Single substitutions in a nanobody against a HicB family protein

A tyrosine on a helix crowded with aspartates and glutamates is the most distinctive residue of this site, which also takes in a neighbouring strand and loop. The target was a bacterial HicB family protein, a predicted nuclease of the RNase H fold, and the binder was a nanobody (VHH). All structures and binding outcomes here were predicted by computer, and none was measured.

Target sequence: MNSYLHYKDYIGSVVFSEDDEVFHGKVIGIKDLLSFEGDSVSALIEDFHDAIDEYLEYCNENGKKPEKPFKGSFNVRIQPDLHRAAALAASASGKTLNAFVEDAIRLNIINTEQQ

Starting nanobody: QVQLVESGGGMVQPGGSLRLSCAASGFFFIFRSMSWVRRAPGKGPEWVSTISPSGIKTSYAESVEGRFTISRDNAKNTLYLQMNSLKPEDTALYYCAKGNPESRGLRRARWGQGTQVTVSS

Predicted starting complex, target first:
């Protein structure tokens, strides 16, 4: 039931801070720490847009390539015996380990959505 | 939450100088443009200057260009305004603000409490 904000291919999550009586948000899926806030929906959305536009300006000024969320590559840490079992199963199926893992993630997502 | 604390105001004679500081917290200062805004007695708010996140680009209201210099220290999360050749019309309560309030309207800006600058004989 959570709503996300979207702007220029970035996604923002939002929580309400009851102590500060403000909506507080952050951009997800990137390592750089981008936050935004507002005391109304319109103020929150405006600050979200400004945070992203100013981040992009910062990147341009510093010769930094802006981070993009969800590039399809990420690091995981799993138990060594599971890692070995996955590698062997992938090989037995004629797949790379990456393809095997991607298929497993796809199936898990499908199963989660059917519940 | 965003907190902005201005300091460095005071009373000076025409032609004098002051340096304002703004201590910022509660947000990622390095990724945000910062601005100075002032409010003269009996007038609405007036944008003074904006500095980009890295400090490379600066802009000024025509009334202060050549006399004021905006700067920032991203390691200390601090915004500065060096004010030289001060005139009586520079008398105002000076606020620092996150972002560029000229384009978004001053109602939406995050403000400090302000620091008073008074230029008179």

Residues are numbered sequentially along each chain, without an antibody numbering scheme. Each round made one substitution in the incumbent, meaning the best design so far, and was judged against it.

Round 1 changed R to Y at position 32, in CDR1. The arginine formed salt bridges with target D47 and E54 and lay against D50 and A51. The variant ranked far worse and could not be placed reliably on the target. Tyrosine has neither the charge nor the flexibility of arginine, so it probably could not satisfy this cluster of carboxylates.

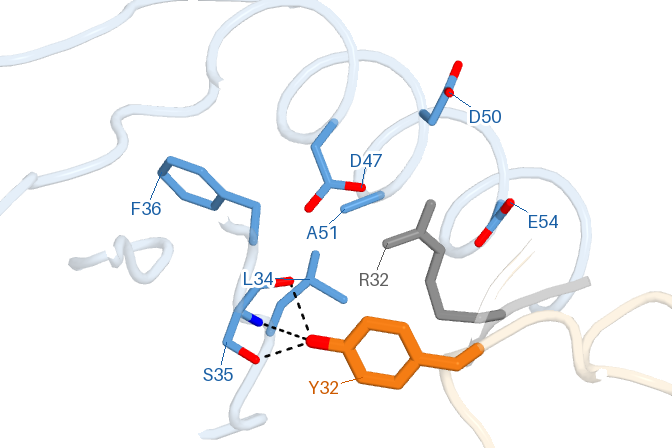
R to Y at position 32, with the old side chain gray, the new one orange and target residues blue, including D47, D50, A51 and E54. In every panel, a dashed line is a polar contact in that particular model; only those that persist from model to model count as bonds in the text.

Round 2 changed G to L at position 99, in CDR3, where the glycine only grazed target E54. The predicted effect was negative, and no dependable binding geometry emerged. There may have been too little room for leucine, or the loop may have needed a backbone shape that glycine adopts more easily.

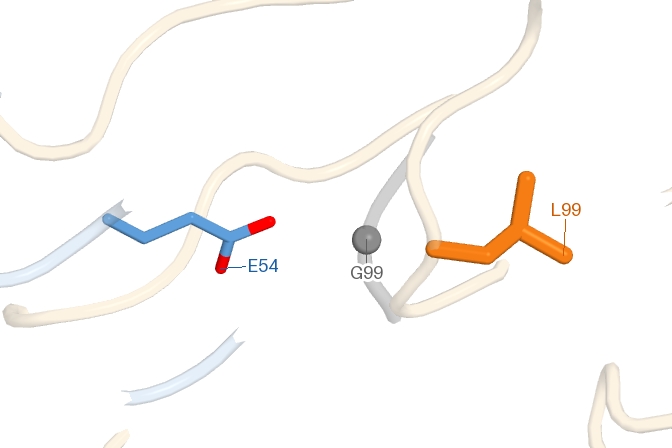
G to L at position 99 near target E54, with the variant laid onto the earlier design's pose.

Round 3 changed S to L at position 54, in CDR2. The serine rested against target Y58 and hydrogen bonded to E61. This variant scored far below the incumbent, with no trustworthy pose to inspect. Leucine removed the hydroxyl and added branched bulk, and either could have been responsible.

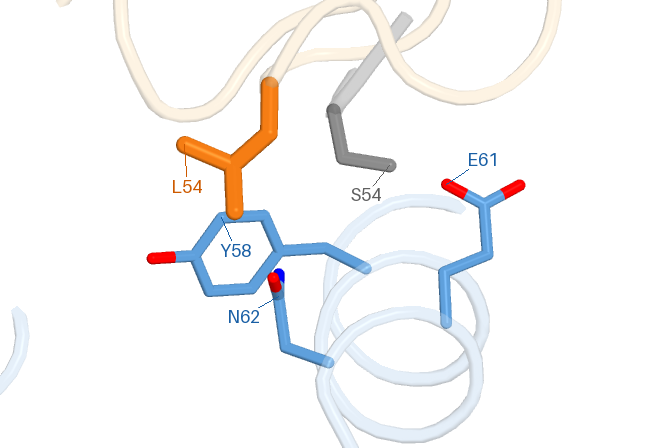
S to L at position 54, beside target Y58, E61 and N62.

Round 4 tried S to M at position 54, replacing the same serine next to target Y58 and E61. It ranked far worse, and its placement was uncertain. Methionine is unbranched and more adaptable than leucine, so branching alone seemed an unlikely explanation for the trouble at this position.

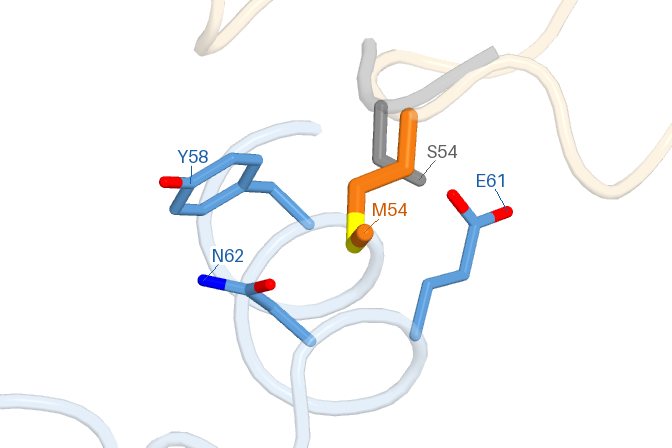
S to M at position 54, beside target Y58, E61 and N62.

Round 5 tried S to G at position 54, again replacing the side chain that met target Y58 and E61. The variant ranked better and became the incumbent. Glycine hydrogen bonded to target E61 through its backbone. Elsewhere, binder K57 gained a salt bridge with target E57, while binder R110 lost its packing against target E37 but kept the charge pairing. Taken with leucine and methionine, this suggested a tight spot where a smaller residue let CDR2 settle against the helix.

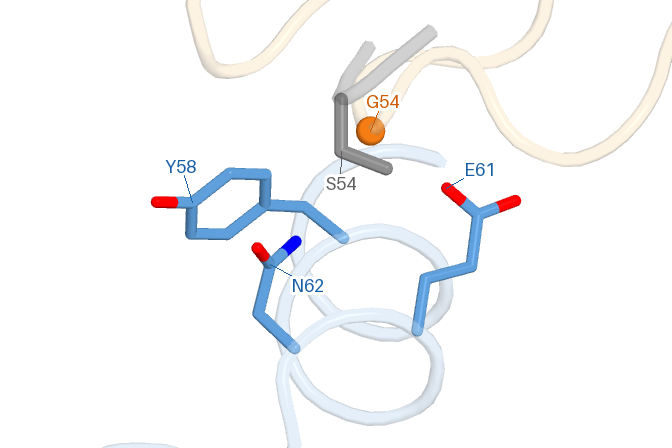
S to G at position 54, beside target Y58, E61 and N62.

Round 6 changed R to K at position 104, in CDR3. The arginine lay against target E46 and formed a salt bridge with D50. The variant scored about level with the incumbent and was not kept. Lysine preserved the bridge to target D50 without the packing on E46, suggesting that positive charge was the more important feature here.

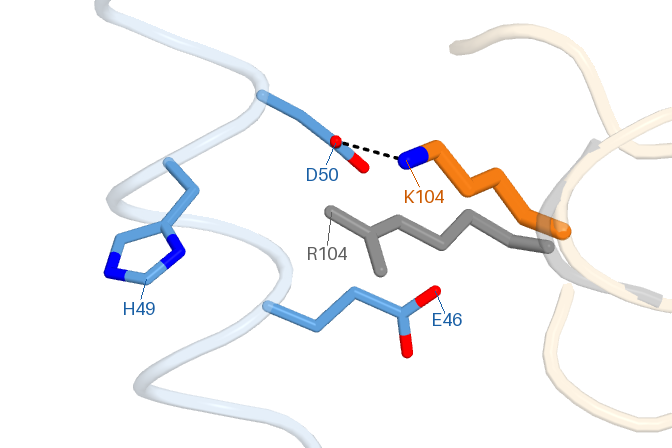
R to K at position 104, with target E46, H49 and D50.

Round 7 changed S to K at position 103, a CDR3 residue with no consistent contact with the target. The predicted effect was positive, and the lysine was carried forward. It formed a salt bridge with target D50. The likely reason for the gain was that a long, positive side chain could reach an acidic surface that serine could not.

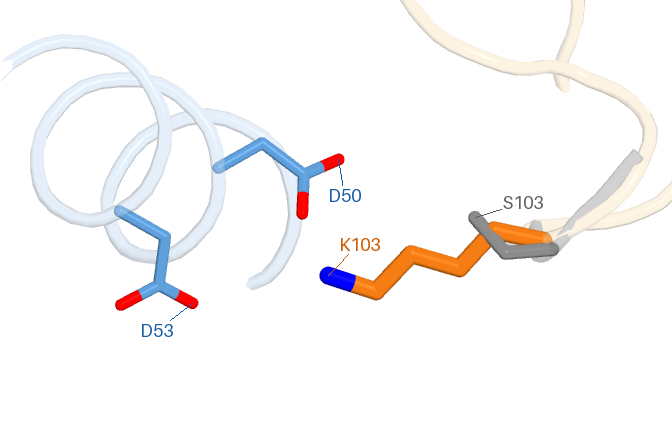
S to K at position 103, with target D50 and D53.

Round 8 changed R to S at position 104. In the new incumbent, this arginine leaned on target E46 and D50, hydrogen bonded to the E46 backbone and paired with the charge of D50. The variant ranked worse. Serine hardly reached either residue, and binder K103 also lost its bridge to target D50. Since lysine had been tolerated earlier, the position seemed to need length and positive charge, perhaps partly to hold the loop in place.

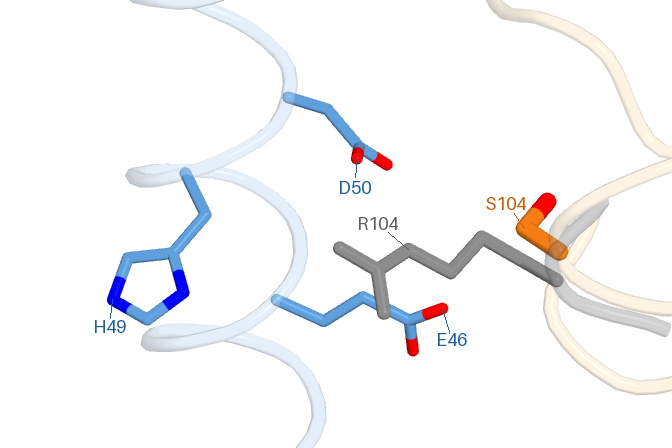
R to S at position 104, with target E46, H49 and D50.

Round 9 changed K to Y at position 98, at the base of CDR3, where the lysine made a salt bridge with target D47. The result scored below the incumbent. Tyrosine still touched target D47 and hydrogen bonded to it, while binder R104 lost its packing against target D50. A neutral hydrogen bond was apparently a poor replacement for a charge pair on so acidic a surface.

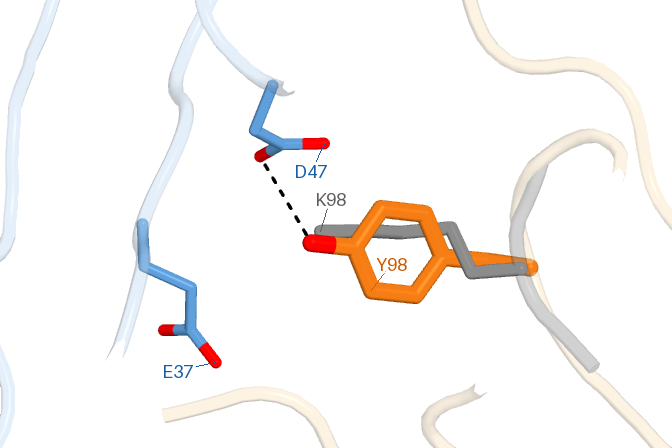
K to Y at position 98, with target E37 and D47.

Round 10 changed S to G at position 33, in CDR1. The serine sat against target E54 and hydrogen bonded to it through the binder's backbone. The predicted effect was about neutral, so the incumbent stayed. Glycine kept the backbone bond but lost the packing, and binder R32 now packed against target E54. The serine side chain appeared to be dispensable.

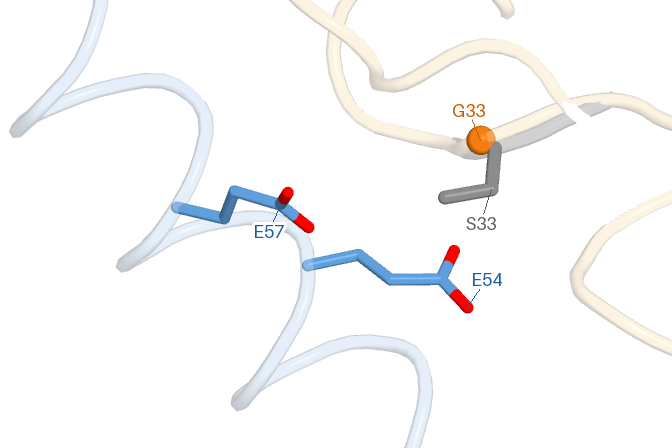
S to G at position 33, with target E54 and E57.

Round 11 tried S to T at position 33, starting from the same contacts with target E54. It ranked about the same and was not adopted. Threonine retained both the backbone bond and the packing, although binder R104 no longer packed against target D50. This fitted an interaction that depended mostly on the main chain, which an extra methyl group need not disturb.

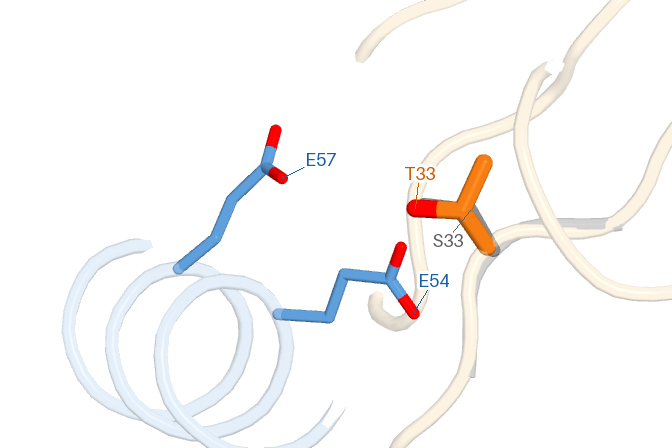
S to T at position 33, with target E54 and E57.

Round 12 changed F to W at position 28, in CDR1, where the phenylalanine lay against target L33 and S35. The predicted effect was negative. Tryptophan stayed against target L33 and hydrogen bonded to its backbone, but the contact with S35 disappeared. The larger ring may have fitted poorly beside the strand despite the added bond.

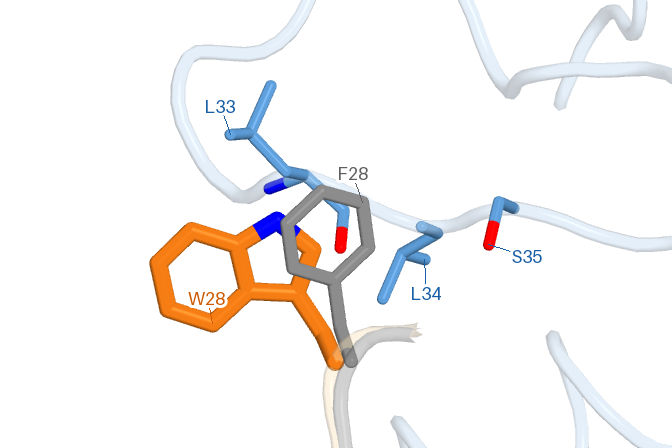
F to W at position 28, with target L33, L34 and S35.

Round 13 changed F to V at position 31, also in CDR1. This ring nestled among target D32, L33, L34, Y55 and Y58. The variant scored far below the incumbent. Valine reached only the tyrosines, and binder S52 lost a hydrogen bond to target E61, although binder S33 gained one to target E54. Valine was probably too short to fill the largely hydrophobic space between the target's loop and helix.

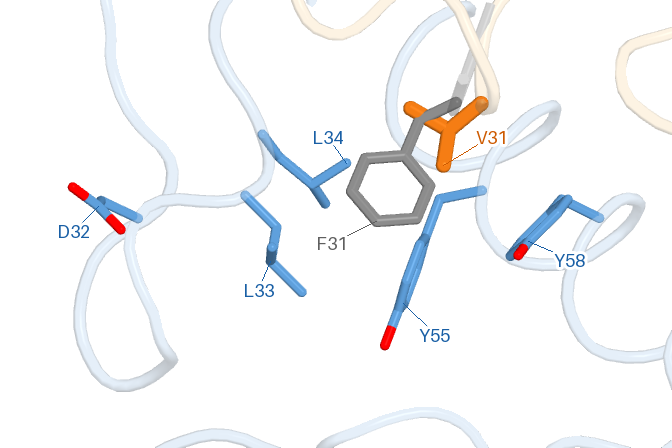
F to V at position 31, among target D32, L33, L34, Y55 and Y58.

Round 14 changed F to T at position 28, replacing the ring that touched target L33 and S35. It scored above the incumbent and took its place. Threonine gave up that packing and hydrogen bonded to the backbone of target L33. Tryptophan had bonded to the same backbone and ranked worse, so the bond alone did not explain the gain. A small polar residue may have made it without the cost of accommodating a ring.

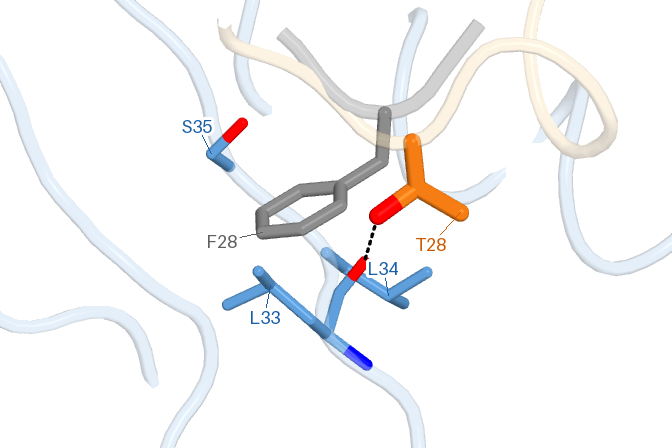
F to T at position 28, with target L33, L34 and S35.

Round 15 changed R to D at position 108, in CDR3. The arginine hydrogen bonded to target S42 and formed a salt bridge with E46. The variant ranked worse, and the aspartate made no lasting contact with the target. It was presumably too short to reach these partners, and its negative charge would tend to repel target E46.

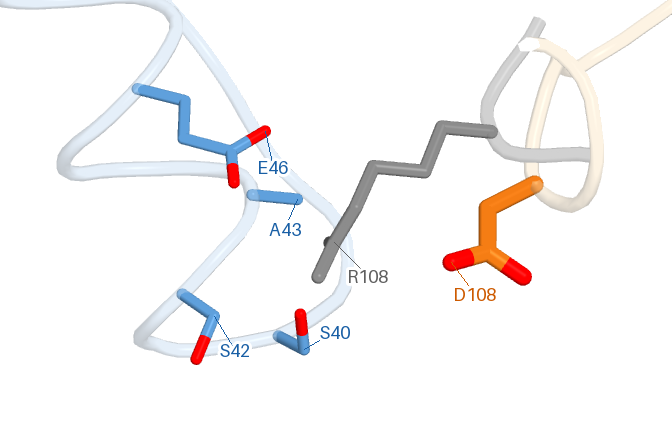
R to D at position 108, with target S40, S42, A43 and E46.

Round 16 changed S to Y at position 33, whose backbone was hydrogen bonded to target E54. The ranking was essentially unchanged, and serine stayed. Tyrosine kept that bond, lay against target E54 and E57 and hydrogen bonded to E57, while binder K103 gained a salt bridge with target D53. However, binder P53 lost its packing against target E57, and binder G54 lost its backbone bond to target E61. The gains and the losses in CDR2 may have cancelled out.

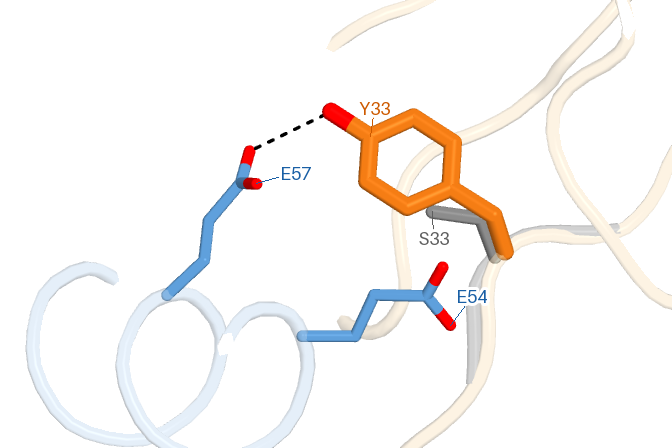
S to Y at position 33, with target E54 and E57.

Round 17 made the substitution F to V at position 31 in the incumbent that now carried T28. Here the phenylalanine contacted target D32, L34, Y55 and Y58. The predicted effect was strongly negative, and valine touched only target Y58. A large penalty in both backgrounds supported the idea that this space needed the reach of the aromatic ring.

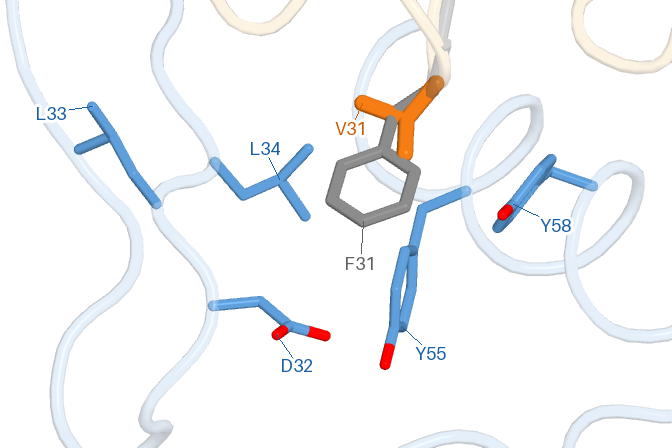
F to V at position 31, shown with target D32, L33, L34, Y55 and Y58.

The best design overall was the one from round 14, which combined S to G at position 54, S to K at position 103 and F to T at position 28. It ranked far better than the starting nanobody, and its interface was predicted with confidence.

Final nanobody: QVQLVESGGGMVQPGGSLRLSCAASGFTFIFRSMSWVRRAPGKGPEWVSTISPGGIKTSYAESVEGRFTISRDNAKNTLYLQMNSLKPEDTALYYCAKGNPEKRGLRRARWGQGTQVTVSS

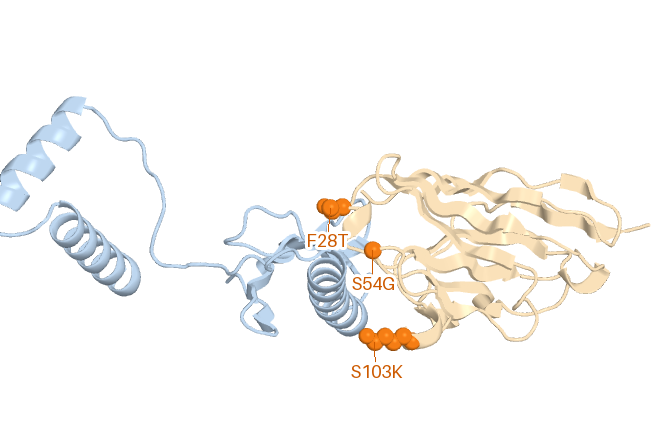
The whole final complex, with the target pale blue, the binder pale orange and the side chains that differ from the start as orange spheres.

For this target, the predictions favored positive side chains spread along the acidic helix. Binder R32 paired with target D47 and E54, binder K98 with target D47, binder K103 and R104 with target D50, and binder R108 with target E46. Lysine served about as well as arginine at position 104, but every tested removal or reversal of these charges ranked worse, most sharply at position 32.

The predictions also favored an aromatic anchor at binder position 31, spanning target L34, Y55 and Y58, along with glycine at binder position 54 and a small hydrogen bonding residue at position 28. Binder position 33 held target E54 through its backbone and tolerated side chains of very different sizes. Besides lost positive charge, the things to avoid were a shortened anchor at 31, bulky hydrophobic residues at 54, leucine at 99 and a larger ring at 28.